# Fitting a nanobody to a fish chemerin

This site poses a mixed chemical problem: exposed strand backbone offers hydrogen bonds, while the surrounding helices and loops scatter greasy side chains among polar and positively charged ones. The target is retinoic acid receptor responder protein 2, or chemerin, from Osteoglossiformes. All structures and outcomes here are computed, and experiments might disagree.

Target: MNQSLMVLVVIAAFLAPSEGQDAYDQLSNMEKKGVDLALENLNSHSSTQYHFRFFRSLKKFSTESGFGAWFIYHNFYAKATTCTKGTEEPNAKWCTFRNDKPLIECAVCYKIHSDNILSEPKPYISCVRKPSLTEDVQKKREEHCNKMQYSVGTISLLGSTGRE

Starting nanobody: QVQLQESGGGLVQAGGSLRLSCAAAGRTDSIKLMGWFRQAPGKEREFVGTMELPVDITYYADSVKGRFIISRDNAKNTVYLQMNSLKPEDTAVYYCAAGRRNVAGYDDPDYWGQGTQVTVSS

The two are predicted to dock like this:
């Protein structure tokens, strides 16, 4: 009796992928901070009249980077809503998703400590239209982010490469 | 606040190669994307390719993938478009474009160059 209920709950959870607000609510606080940062960047530069919200994760991983800090990589879709740019409550339930616009694919990676994203190394944020995503682009993003998580010991070298 | 200057356009035979250059001046430290669009006569401007900075990740339109290569010279704030195996369909005005955020970079560049004509004869 209890065994059968446990199996049904597990199967249903495994078979029902979360999307939208439900998927966002299942993210850890550390993961939400990165999504929020990426969406702020996406929504501040949209030339369209509509606002984007988190839709679902594609790939994510995290590693403890020492001294109570964590490194987060998160690749996810954002989806257009019925609300316009500059809406005061853009994540409110009345800003429903629309199906007539392309998905936006975002990747973020950052170090975070106590739910505060660290400024060093500088967070990586990239959002592009889905049709441009390839396995090669994803691998290059992950390679960059993997190098970032070990950059504390090489900060002086990284600080010189962007200029020289 | 950012000025973009293209060079390297011209006339080339089908199957040939051409390299476009785009030099950036001004407040270039805020640029996150530099890339290329093109507009053929009677058609809408279309995306060609872009490079994320400083990570040098490149994205290309399907019509040019494998033939066009974006590269840069960081010391000169210059991005290049190497165009190989050119086809008459590649005939267009090519525009350099730059954006301050790597967000929807295909649709909404912050800065545009003046354009350079590329003509591919058969």
């Amino acid at each position: 009796m209890n065994q059968s209920l446990m199996v049904l709950v597990v199967i249903a959870a495994f078979l029902a992928p979360s999307e939208g607000q439900d998927a966002y609510d299942q993210l850890s606080n550390m993961e939400k901070k990165g999504v929020d940062l990426a969406l702020e960047n996406l929504n501040s530069h949209s030339s369209t009249q509509y606002h984007f919200r988190f839709f679902r994760s594609l790939k994510k991983f995290s590693t403890e980077s020492g001294f109570g800090a964590w490194f987060i990589y998160h690749n996810f879709y954002a989806k257009a809503t019925t609300c316009t740019k500059g809406t005061e409550e853009p994540n409110a339930k009345w800003c429903t998703f629309r199906n007539d616009k392309p998905l936006i694919e975002c990747a973020v990676c950052y170090k975070i400590h106590s739910d505060n994203i660290l400024s060093e190394p500088k967070p990586y944020i990239s959002c592009v239209r889905k049709p441009s995503l390839t396995e090669d682009v994803q691998k290059k993003r992950e390679e960059h982010c993997n190098k970032m998580q070990y950059s504390v010991g090489t900060i002086s070298l990284l600080g010189s490469t962007g200029r020289e | 606040q950012v000025q973009l200057q293209e060079s390297g356009g011209g006339l080339v035979q089908a199957g040939g190669s051409l390299r476009l250059s785009c030099a950036a001046a001004g407040r270039t430290d805020s640029i996150k994307l530099m890339g290329w669009f093109r507009q053929a006569p009677g058609k809408e401007r279309e995306f060609v390719g872009t490079m994320e900075l400083p990570v040098d990740i490149t994205y290309y339109a399907d019509s040019v993938k494998g033939r066009f290569i974006i590269s840069r010279d960081n010391a000169k704030n210059t991005v290049y478009l190497q165009m190989n195996s050119l086809k008459p369909e590649d005939t267009a005005v090519y525009y350099c474009a730059a954006g301050r955020r790597n967000v929807a970079g295909y649709d909404d560049p912050d800065y545009w160059g003046q354009g350079t004509q590329v003509t591919v004869s058969s």

Numbering runs sequentially along each chain. Mutations are always in the binder, and each trial builds on the incumbent, the best design so far.

## Y106H

Is the Y106H variant, altered in CDR3, a better or worse binder than the starting design?

Result: Far worse, by prediction. Tyr106 rests against the target's Val128 and Arg129, but histidine yields no reliable pose. Its smaller, more polar ring may cover that surface poorly.

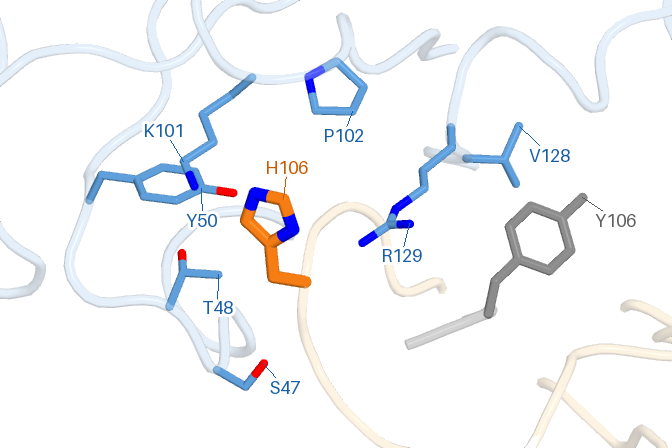
Y106H on the earlier pose near target Val128 and Arg129, with the old side chain gray, the new orange and the target blue. Throughout, dashed lines are the polar contacts of just the one model drawn; the discussion ignores those that don't recur across predictions.

## V55A and Y106F

How does predicted affinity change with V55A in CDR2 and Y106F?

Result: It rises, and both carry forward. Ala55 keeps valine's contact with target His144. Phe106 trades the target's Val128 for Leu42, Thr48 and Ile104 while retaining Arg129. That greasier setting plausibly suits a ring without a hydroxyl, though neither mutation is tested alone.

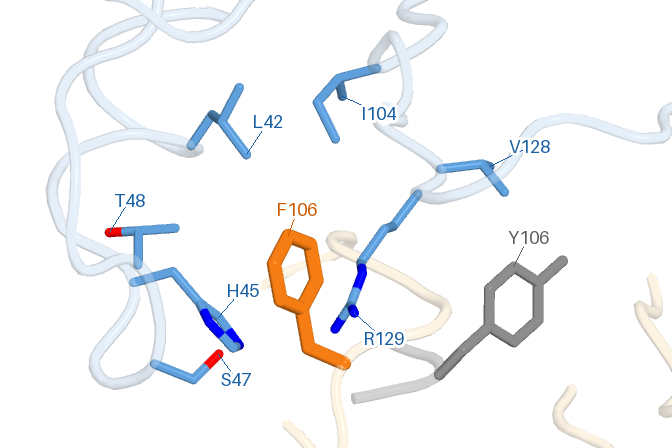
Y106F among target Leu42, Thr48, Ile104 and Arg129.

## K32Y and N102G

Are K32Y in CDR1 and N102G in CDR3 likely to reinforce the interaction?

Result: No, they likely undermine it severely. Lys32 sits near a like charge, target Lys122, but Tyr32 finds no lasting partner. Gly102 keeps the backbone bond to target Cys127 while losing asparagine's contacts with Ile125 and Ser126. The pose shifts.

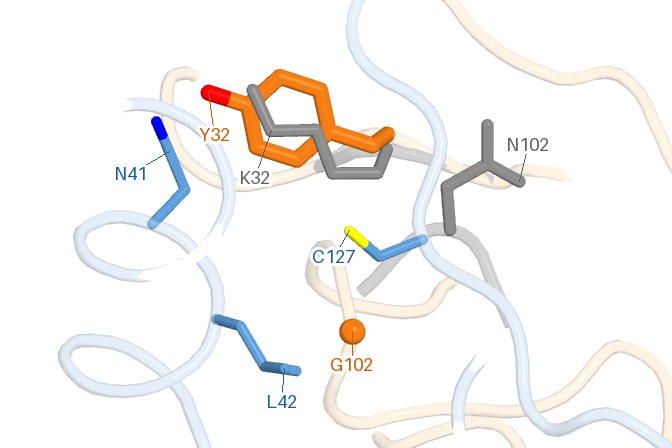
N102G and K32Y, with the old binder on the new pose, and target Asn41, Leu42 and Cys127.

## E52I and F106D

Do E52I in CDR2 and F106D compromise recognition?

Result: Yes, severely, with no dependable pose predicted. Isoleucine cannot make Glu52's hydrogen bonds to target Tyr124 and Ser126, and aspartate puts charge in Phe106's largely nonpolar setting. Either could be responsible.

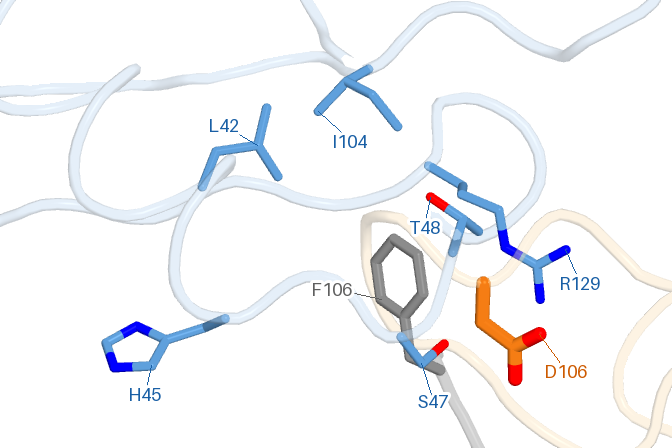
F106D near target Leu42, Ile104 and Arg129.

## N102G

What impact does N102G alone have on binding?

Result: Strongly negative, most likely. Asn102 hydrogen-bonds to the backbone of target Ile125 and lies against Ser126. With glycine, no convincing pose emerges, suggesting that this incumbent depends on that side chain.

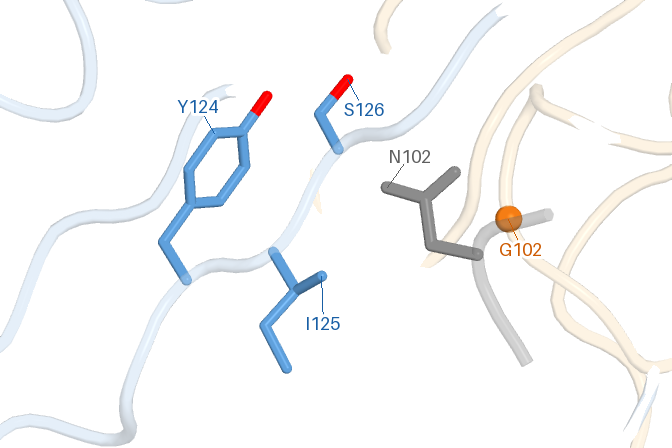
N102G beside target Tyr124, Ile125 and Ser126.

## S30K and F106L

Do S30K in CDR1 and F106L reduce affinity?

Result: Yes, they are predicted to. Neither serine nor lysine at 30 engages the target steadily. Of phenylalanine's partners, Leu106 keeps only target Arg129, hinting that hydrophobicity without the broad ring is insufficient here.

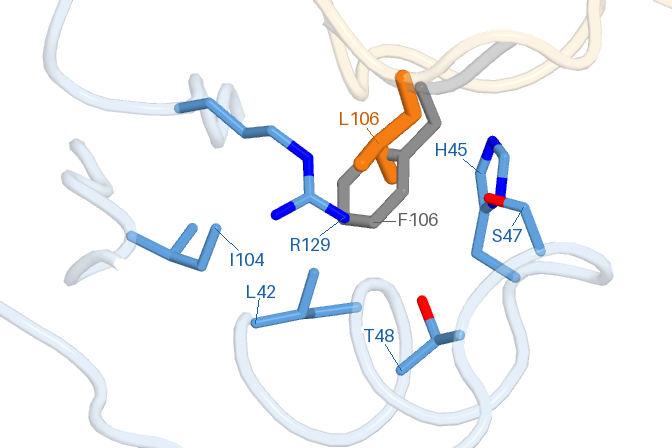
F106L near target Leu42, Thr48, Ile104 and Arg129.

## A55G and Y59F

Is the variant with A55G and Y59F, both in CDR2, better or worse than the incumbent?

Result: Far worse in the model, with no trustworthy pose. Glycine removes the methyl touching target His144. Tyr59 lies on target Val128 and Val137, and phenylalanine lacks its hydroxyl for bonding to Ser126. The two losses cannot be separated.

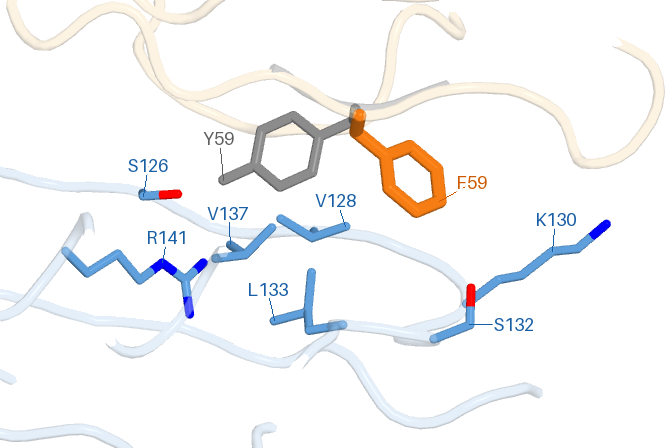
Y59F on the earlier pose near target Ser126, Val128 and Val137.

## E52L, N102F and A104V

What happens to predicted affinity with E52L, N102F and A104V?

Result: It falls steeply, and the pose becomes uncertain. Two hydrogen-bonding side chains turn greasy. Valine also adds bulk where CDR3's Ala104 pairs its backbone with target Cys127 and Arg129, possibly crowding the strand.

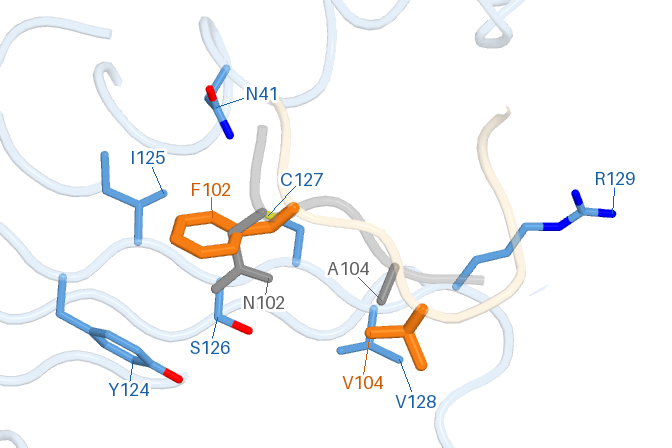
A104V and N102F on the earlier pose along target Tyr124 to Arg129.

## K32Y and A55S

Is the interaction likely to be strengthened by K32Y and A55S?

Result: No, likely much weakened. Tyr32 now leans on target Lys122, and Ser55 still touches His144. The visible cost is in CDR3, where Arg101, Ala104 and Phe106 lose contacts with the target's His45, Arg129 and Leu42, respectively.

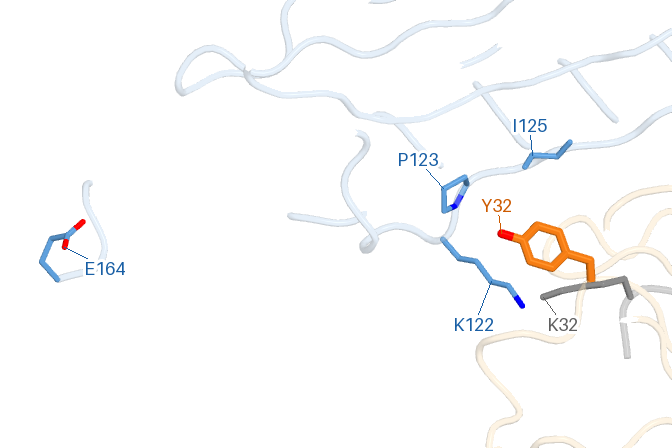
K32Y near target Lys122, Pro123 and Ile125.

## K32Y

Does K32Y alone compromise recognition?

Result: Yes, the prediction is far poorer. Tyrosine replaces a possible repulsion with packing against target Lys122, but the binder's Tyr59, Arg101 and Ala104 lose hydrogen bonds. The local gain seems to cost this incumbent its fit elsewhere.

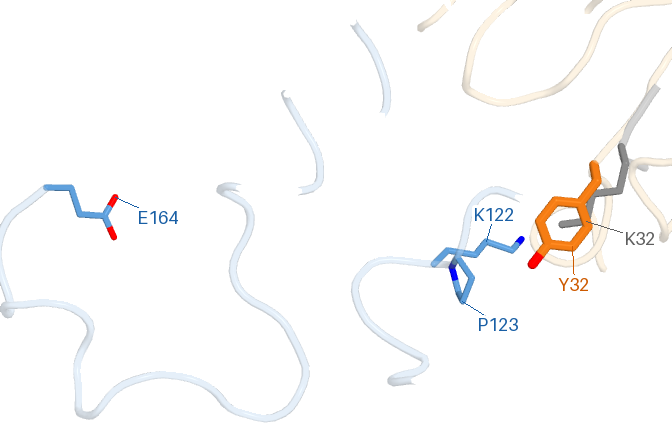
K32Y beside target Lys122 and Pro123.

## G105L

How does G105L in CDR3 affect binding?

Result: Negatively, most likely. Gly105 only grazes target Arg129, and leucine settles against it. However, the binder's Arg101 releases target Asn41 and Phe106 leaves Leu42, so the bulk may displace this loop.

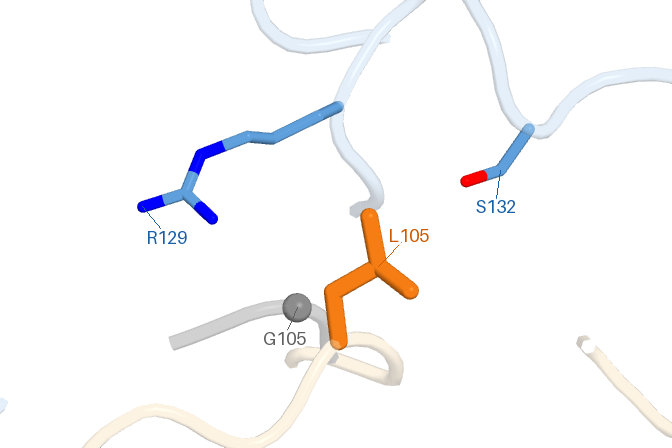
G105L near target Arg129 and Ser132.

## D108Y

Does D108Y in CDR3 lower affinity?

Result: Yes, sharply, according to the model. Asp108 hydrogen-bonds to target Ser46 and Ser47, whereas tyrosine gives no credible pose. A compact carboxylate probably suits this polar loop better than a bulky ring.

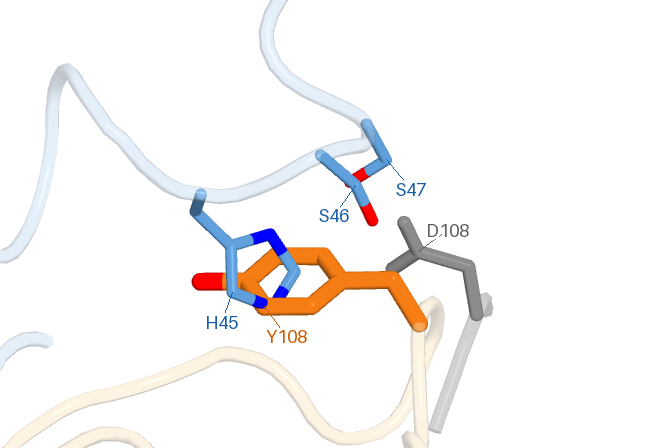
D108Y on the earlier pose beside target His45, Ser46 and Ser47.

## K32Y, E52D and G105L

Is the variant combining K32Y, E52D and G105L better or worse than the incumbent?

Result: Better, by prediction, and all three carry forward. In a shifted pose, Tyr32 packs against target Lys122 and bonds to Pro123's backbone. Asp52 keeps target Tyr124 but releases Ser126, and Leu105 reaches both His45 and Arg129. Since K32Y and G105L each lose alone, the shorter acid may help accommodate them, though it is never isolated.

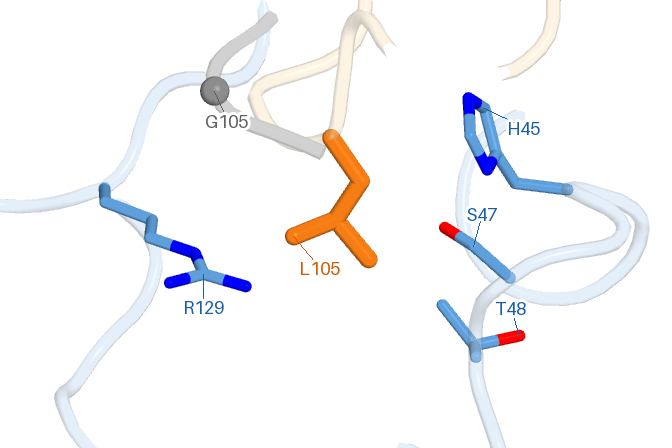
G105L near target His45 and Arg129.

## L105Q

How does predicted affinity respond to L105Q?

Result: It drops steeply. Leu105 packs against target His45 and Arg129, and its backbone bonds to His45. Glutamine merely brushes Arg129, suggesting that this pose needs nonpolar bulk here.

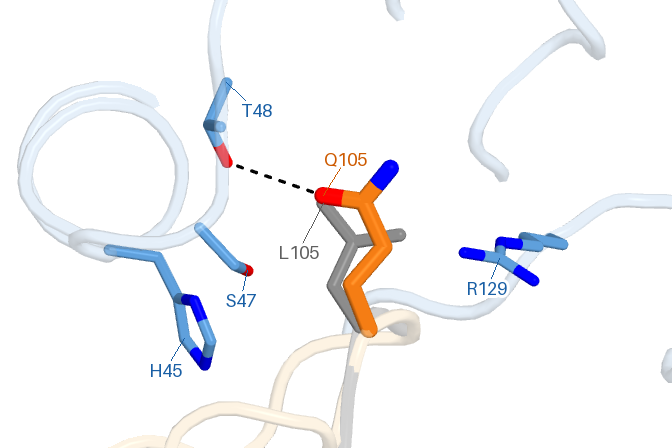
L105Q near target His45 and Arg129.

## D52E and L105F

Are D52E and L105F likely to reinforce the interaction?

Result: No, they likely undermine it badly. Glu52 regains target Ser126, and Phe105 adds Leu42 and Ile104 to leucine's partners. Yet the binder's Tyr32 and Pro54 lose hydrogen bonds to target Pro123 and His144. The larger side chains may disturb the shifted fit.

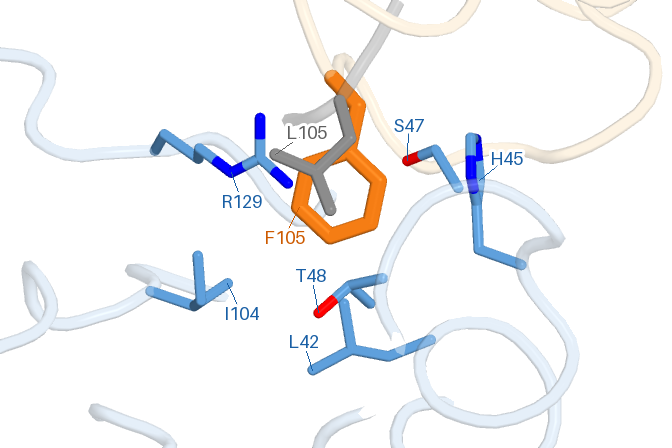
L105F among target Leu42, His45, Ile104 and Arg129.

## G99D and N102G

Do G99D and N102G, both in CDR3, compromise recognition?

Result: No, predicted recognition improves greatly, and both carry forward. Position 99 has no steady target contact before or after. Gly102 keeps its backbone bond to target Cys127, while Tyr32 spreads onto Tyr124 and Ile125. The ring may use space that asparagine vacates, which could explain why glycine fares differently now, but Asp99 may also contribute.

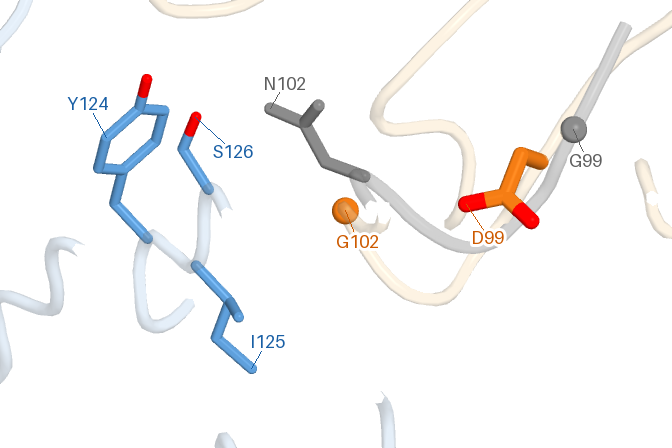
N102G and G99D with target Tyr124, Ile125 and Ser126.

## R100L

What impact does R100L in CDR3 have on binding?

Result: Positive, most likely, and it is kept. Neither arginine nor leucine holds a steady contact with the target, so the contacts do not explain the gain.

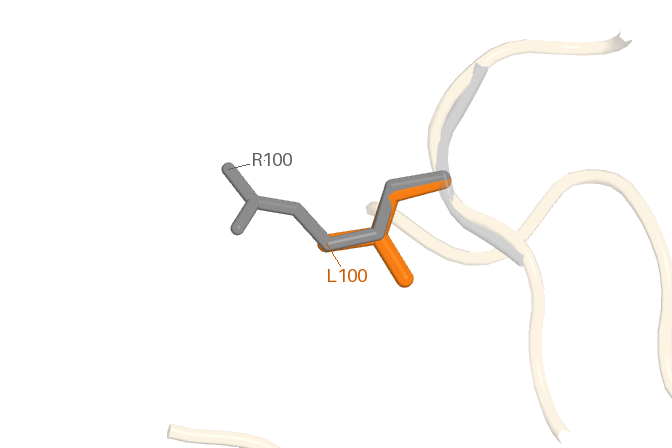
R100L, with no target residue close enough to draw.

## The overall best design

The best design carries K32Y, E52D, V55A, G99D, R100L, N102G, G105L and Y106F. It is predicted to bind far better than the start, with a confidently modelled interface.

Final nanobody: QVQLQESGGGLVQAGGSLRLSCAAAGRTDSIYLMGWFRQAPGKEREFVGTMDLPADITYYADSVKGRFIISRDNAKNTVYLQMNSLKPEDTAVYYCAADLRGVALFDDPDYWGQGTQVTVSS

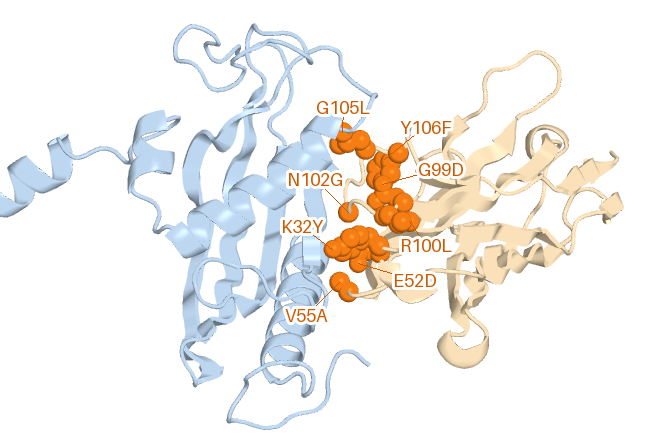
The final complex, with the target pale blue, the binder pale orange and changed side chains as orange spheres.

## What this target wants

The predictions favor a CDR3 whose backbone pairs with target Cys127 through binder positions 102 and 104, both small in the best design. Nearby, the binder's Arg101 and Val103 cover target Asn41 and His45, and Leu105 supplies nonpolar bulk against His45 and Arg129. The binder's Asp107 forms a salt bridge with target Arg129, while Asp108 bonds to Ser46.

Outside CDR3, they favor a short acid at 52 bonding to target Tyr124, alanine at 55 against His144, and the binder's Ile57 and Tyr59 over target Val137. Tyrosine at 32 covers target Lys122 to Ile125, but appears in improved designs only alongside Asp52 and Leu105.

Variants with greasy residues at 52, glutamine or phenylalanine at 105, or tyrosine at 108 fare poorly. So do those with histidine, aspartate or leucine at 106, although Phe106 makes no steady contact in the final pose. Above all, the predictions favor compatible combinations: K32Y, G105L and N102G each lose alone, yet all belong to the best design.